# Reading the interface between a minibinder and ThiS

The target is ThiS, a small bacterial sulfur carrier in thiamine biosynthesis. The binding site spans exposed strands, a loop leading into a short helix, and the C-terminal tail.

Target sequence: MKVVVNGQERKIDRSSTGLDLLRVLELDPRTVVVELNKEIVRRTALSETRLRDGDRIEIVHFVGGG

The starting design, a 91-residue helical minibinder: LRRELAAIFFRLLDEAERRSSTPSAAFVAFLREGGEELARLSGEARRLYQRVYNFAQRKLREIADSPGGSVDAEARRALEEIRAEVRRELQ

Predicted starting complex, target first:
Amino acid sequence: MKVVVNGQERKIDRSSTGLDLLRVLELDPRTVVVELNKEIVRRTALSETRLRDGDRIEIVHFVGGG
Amino acid sequence: LRRELAAIFFRLLDEAERRSSTPSAAFVAFLREGGEELARLSGEARRLYQRVYNFAQRKLREIADSPGGSVDAEARRALEEIRAEVRRELQ
């Protein structure tokens, strides 16, 4: 199925969760925040949030405190 | 210098809120654009900007780690707090 991640179309497996997407992207769930279809997804919900064809996902990385 | 940095933050906040249909989307857009501005800064300007930007990132992390409630209500509140922080630190 196809989703849009940070404005770029990406093909992922059917039955992918938010956590599976982060795994494919090689991102640590604790270093990012995921917004799915204009709503922030709580970190504890990532593994149970199933993605659907055409979902729009924005990923924001945390930067070090300085 | 501080007033120039404050102007950047307010412009980004205003644009994010204008262009986004939800507070969550506005907050994410603000942080994404804010990170791009940070990458263009160096020296003291970067350090001052970073301090306020870090405050905003802590607010996003708190939302992502919170146990429940309305994510959009939390995002709207965080955006208000970020504006207050900009005024406090940069004006």

All structures and binding outcomes here come from computer models of the complex, not from measurement. Each trial makes one mutation in the current lead, the best binder so far.

## Trial 1: N to H at position 54

Binder N54, in helix 3, only grazes V63 in the target's tail. What does histidine do here?

Result: The mutation is predicted to be tolerated, and the current lead stays. Histidine is just as peripheral, which probably explains the tie.

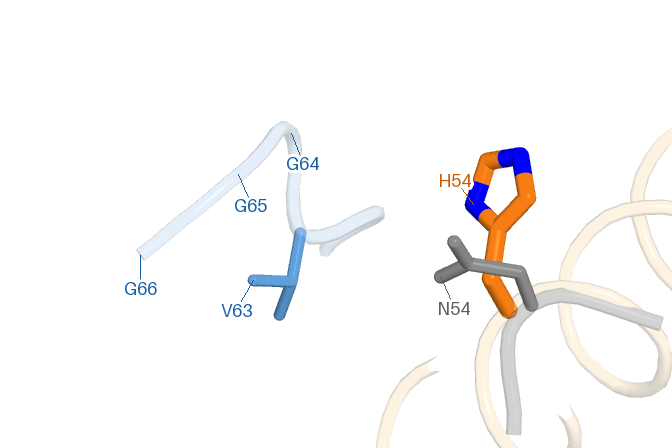
N (gray) to H (orange) at position 54, with target V63, G64, G65 and G66 in blue. The close-ups each come from a single predicted structure, whose polar contacts are dashed; some don't hold up in repeat predictions, and the text doesn't count them.

## Trial 2: Y to F at position 53

Binder Y53, in helix 3, rests against target V63. What happens when phenylalanine removes its hydroxyl?

Result: This too is predicted to be tolerated, but is not adopted. The ring still meets target V63, suggesting that the hydroxyl adds little.

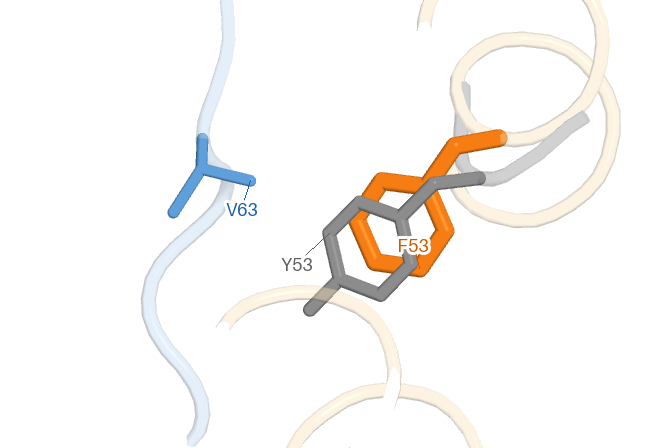
Y to F at position 53, beside target V63.

## Trial 3: V to A at position 28

Binder V28, in helix 2, nestles among target E35, I40 and V60. How does the smaller alanine fare?

Result: Alanine is predicted to be damaging. The complex cannot be modelled reliably, so its contacts are unknown, though lost hydrophobic packing is a plausible cause.

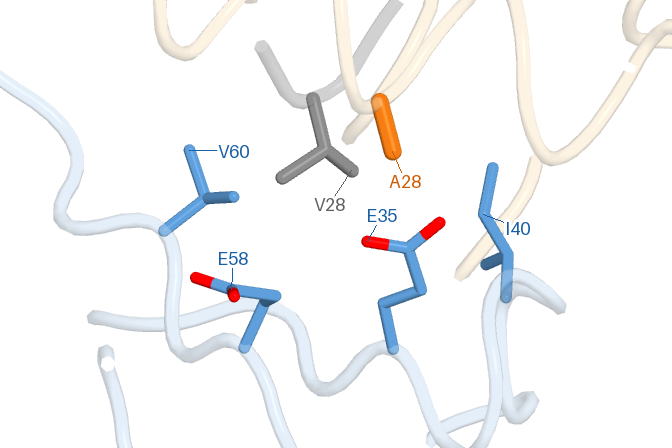
V to A at position 28, with target E35, I40, E58 and V60.

## Trial 4: L to A at position 60

Binder L60, in helix 3, touches target V33, I40, V60 and F62. What follows from trimming it to alanine?

Result: The mutation is predicted to be strongly advantageous and enters the current lead. Alanine contacts only target F62, while binder S24 gains a hydrogen bond to the target's I40 backbone and binder V71 reaches target E39. Binder A25 and V28 lose contact with target E35 and V60, respectively. Leucine may have crowded this patch, with alanine letting the surfaces settle differently.

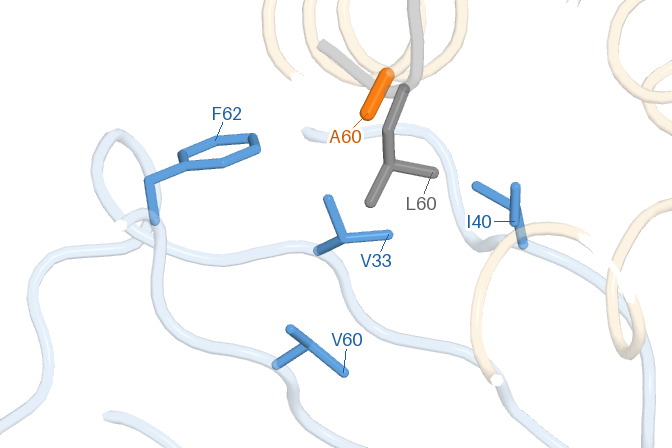
L to A at position 60, with target V33, I40, V60 and F62.

## Trial 5: D to R at position 72

Binder D72, in helix 4, brushes target K38. What does reversing its charge with arginine do?

Result: The reversal is predicted to be damaging. Arginine forms a salt bridge with target E39, but binder V71 loses that residue, and binder S24 switches its hydrogen bond from the target's I40 backbone to E39. The new pairing may displace a better arrangement.

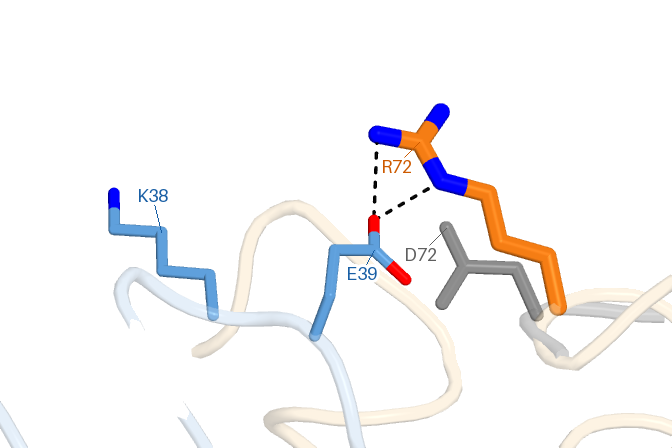
D to R at position 72, near target K38 and E39.

## Trial 6: R to I at position 61

Binder R61, in helix 3, lies against target F62. How does nonpolar isoleucine compare?

Result: Isoleucine is predicted to be damaging, although it still meets target F62. Binder L31 gains packing, but binder S24 and Q57 lose hydrogen bonds to the target backbone at I40 and V63, which may outweigh that gain.

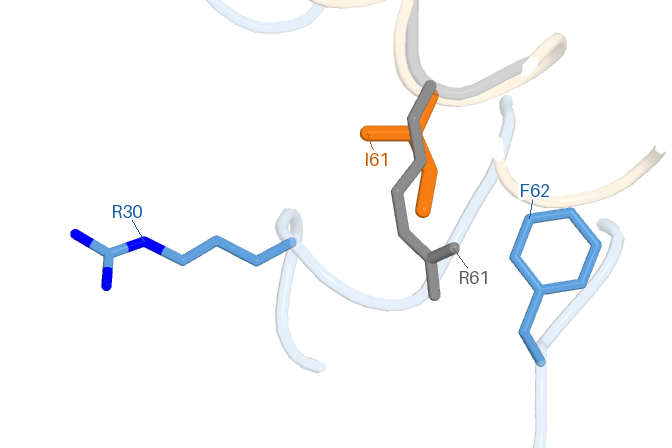
R to I at position 61, with target R30 and F62.

## Trial 7: Q to F at position 50

Binder Q50, in helix 3, skims target V63 and G64. What does a phenylalanine ring change?

Result: Predicted to be advantageous, F50 joins A60 in the current lead. The ring lies on target G64 and G65, and binder L38 replaces Y53 against target V63. Glycines leave their backbone exposed, which probably suits a flat aromatic face.

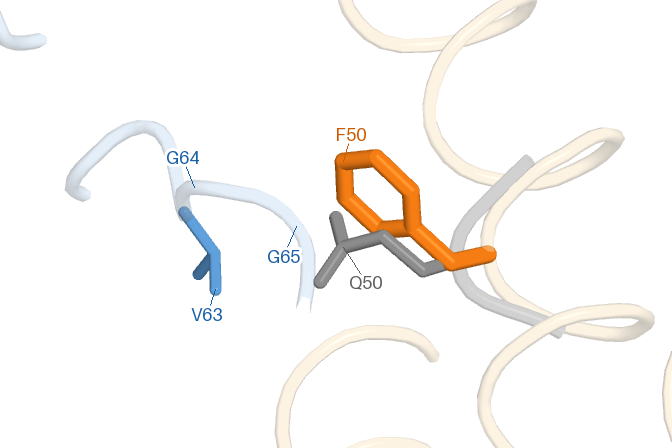
Q to F at position 50, with target V63, G64 and G65.

## Trial 8: R to N at position 32

Binder R32, in helix 2, forms a salt bridge with target E58, hydrogen-bonds to target N6 and the I59 backbone, and leans on target V60. Can asparagine fill this role?

Result: The swap is predicted to be damaging. Asparagine scarcely reaches target E58 and V60, apparently lacking the length and charge for this network.

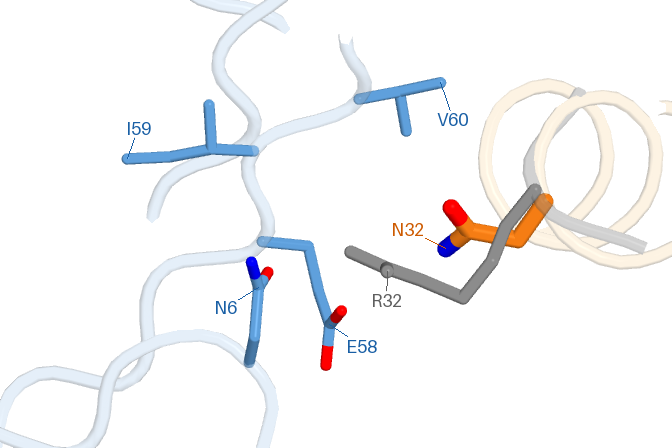
R to N at position 32, with target N6, E58, I59 and V60.

## Trial 9: F to N at position 50

Binder F50 covers target G64 and G65. How does polar asparagine suit that stretch?

Result: Asparagine is predicted to be damaging. It finds no stable partner, and binder L38 leaves target V63. A small amide seems a poor substitute for the ring's broad surface.

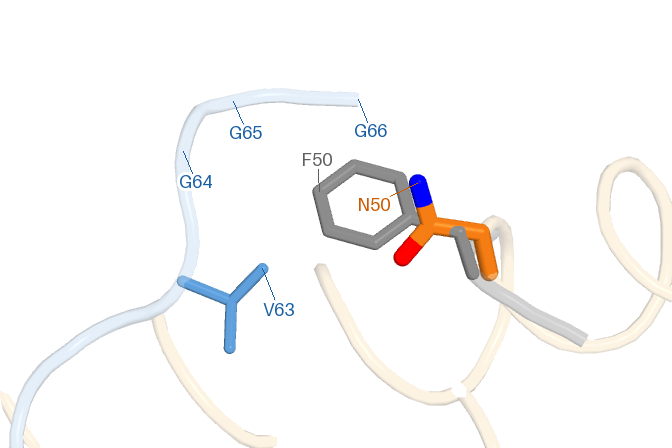
F to N at position 50, with target V63 through G66.

## Trial 10: F to A at position 50

What if binder F50, lying on target G64 and G65, instead becomes the small, nonpolar alanine?

Result: This mutation is predicted to be severely damaging. Alanine makes no lasting target contact, and binder Y53 replaces L38 against target V63. Nonpolar character without reach appears insufficient.

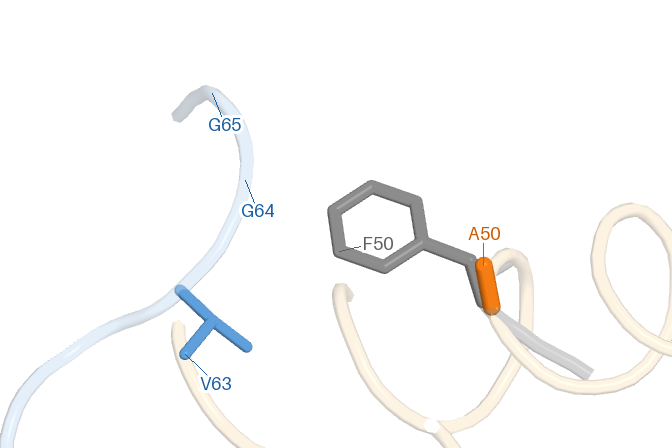
F to A at position 50, with target V63, G64 and G65.

## Trial 11: V to L at position 71

Binder V71, in helix 4, sits against target loop residues E39, I40 and R42. What difference does leucine's extra carbon make?

Result: Leucine is predicted to be strongly damaging. It keeps target I40 and R42 but loses E39, while binder S24 and R32 lose hydrogen bonds to the target backbone. Extra bulk may push the partners out of alignment.

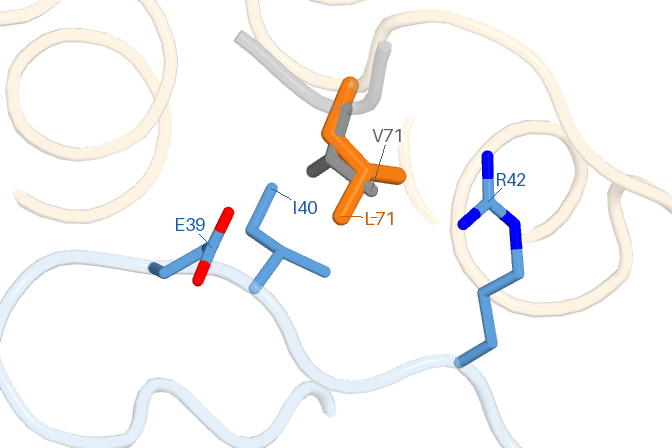
V to L at position 71, with target E39, I40 and R42.

## Trial 12: S to Q at position 66

Binder S66, in a loop, hydrogen-bonds to target R42 through both backbone and side chain. How does the longer glutamine fare?

Result: Glutamine is predicted to be tolerated, leaving the current lead unchanged. Only the backbone bond remains, so the side-chain bond looks dispensable.

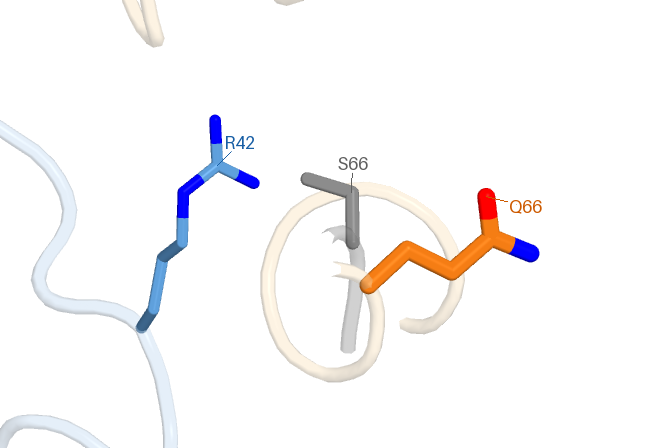
S to Q at position 66, beside target R42.

## Trial 13: F to L at position 27

Binder F27, in helix 2, makes glancing contact with target I40. Does exchanging it for leucine matter?

Result: The exchange is predicted to be tolerated and is not carried forward. Binder A60 loses contact with target F62, but leucine stays on the fringe of target I40, where the ring probably contributes little.

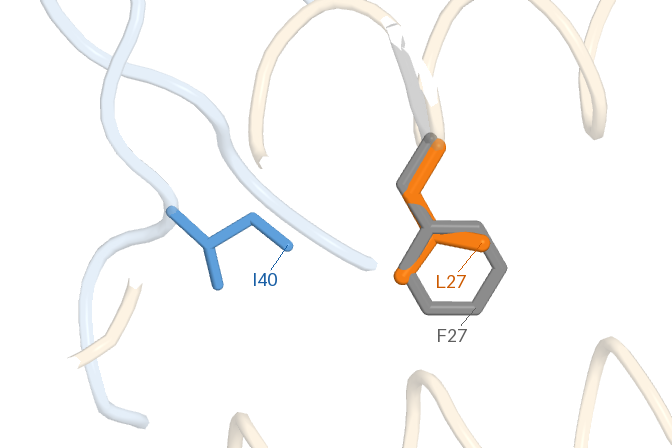
F to L at position 27, near target I40.

## Trial 14: F to D at position 50

Binder F50 rests on target G64 and G65. What does a negatively charged aspartate do there?

Result: Aspartate is predicted to be damaging. It only brushes target G65 and G66, and binder L38 loses target V63. The missing ring is again the likely cause.

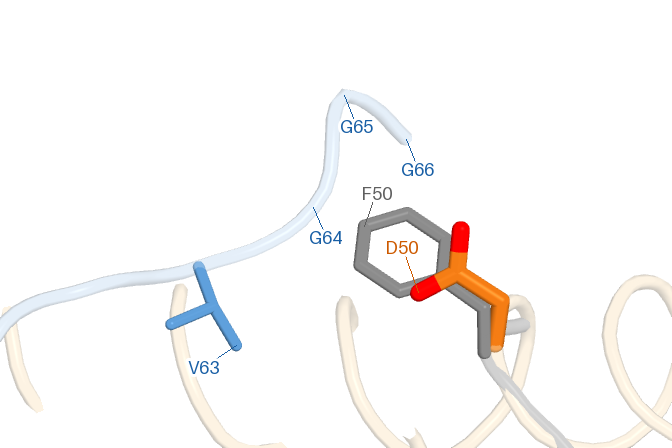
F to D at position 50, with target V63 through G66.

## Trial 15: R to V at position 32

Binder R32 combines polar links to target N6, E58 and I59 with packing against target V60. How does hydrophobic valine compare?

Result: Valine is predicted to be severely damaging. It hardly reaches target E58 or V60, and binder S24 loses its bond to the target's I40 backbone. Losing both reach and polarity probably accounts for the drop.

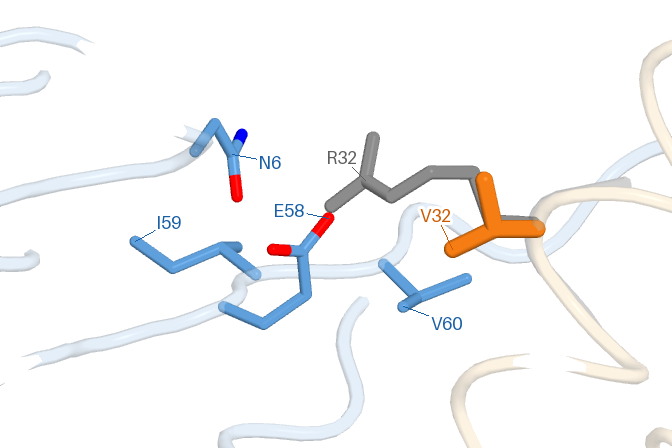
R to V at position 32, with target N6, E58, I59 and V60.

## Trial 16: A to L at position 64

Binder A64, in helix 3, shares a backbone-to-backbone hydrogen bond with target R43. What happens when it grows to leucine?

Result: Leucine is predicted to be advantageous and enters the current lead. It keeps the bond and adds packing against target V33, R43 and F62. Covering this largely nonpolar patch seems to outweigh the contacts that binder I63 and V71 lose with target I40 and E39.

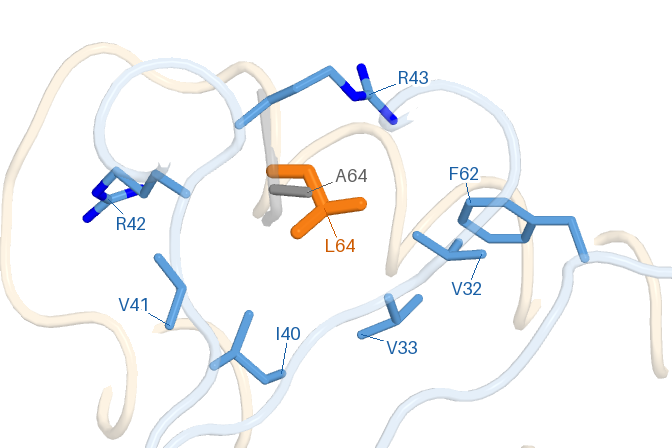
A to L at position 64, with target residues including V33, R43 and F62.

## Trial 17: L to E at position 64

Binder L64 touches target V33, F62 and the positively charged R43. How does glutamate suit these neighbors?

Result: The mutation is predicted to be damaging. Glutamate retains only target V33, losing the backbone bond to R43 and forming no salt bridge. The spot appears to prefer hydrophobic bulk to charge.

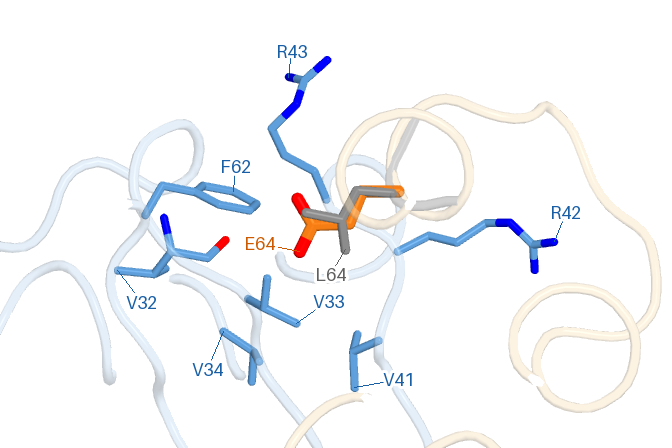
L to E at position 64, with target residues including V33, R43 and F62.

## Trial 18: V to Y at position 71

Binder V71 now contacts target I40 and R42. What does tyrosine do in its place?

Result: Tyrosine is predicted to be strongly damaging. Both contacts persist, but binder T22 and S24 lose hydrogen bonds to the target backbone at K38 and I40. As with leucine, added bulk may wedge the target loop away.

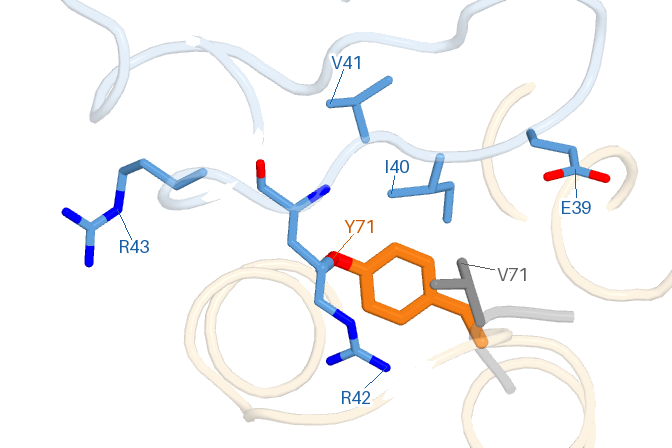
V to Y at position 71, with target E39 through R43.

## What the predictions favor

The best design carries Q to F at position 50, L to A at position 60 and A to L at position 64. Together they are predicted to be strongly advantageous over the start, and the interface is modelled with confidence.

Final sequence: LRRELAAIFFRLLDEAERRSSTPSAAFVAFLREGGEELARLSGEARRLYFRVYNFAQRKAREILDSPGGSVDAEARRALEEIRAEVRRELQ

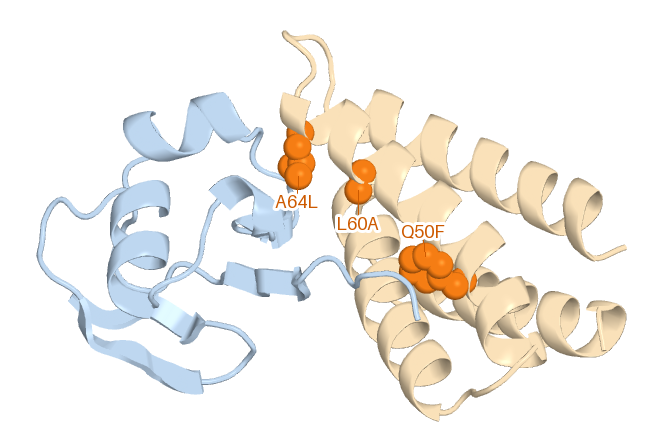
The final complex, with the target pale blue, the binder pale orange and the mutated side chains as orange spheres.

The predictions favor side chains sized to their surroundings. On the binder, that means an aromatic ring at 50 for the target's glycine tail, small alanine at 60, leucine at 64 over target V33 and F62, and valines at 28 and 71 against target I40.

They also favor a long, positive arginine at binder position 32, reaching target E58, and preserving the hydrogen bonds from binder T22, S24 and Q57 to the target backbone. Binder D65 and E74 form modelled salt bridges with target R43 and R42, though neither is tested by mutation. Binder positions 27, 53, 54 and 66 each accept the one alternative tried.

The binder changes to avoid, by these predictions, are extra bulk at 60 or 71, shorter side chains at 28 or 32, small or polar residues at 50, isoleucine at 61, glutamate at 64 and arginine at 72.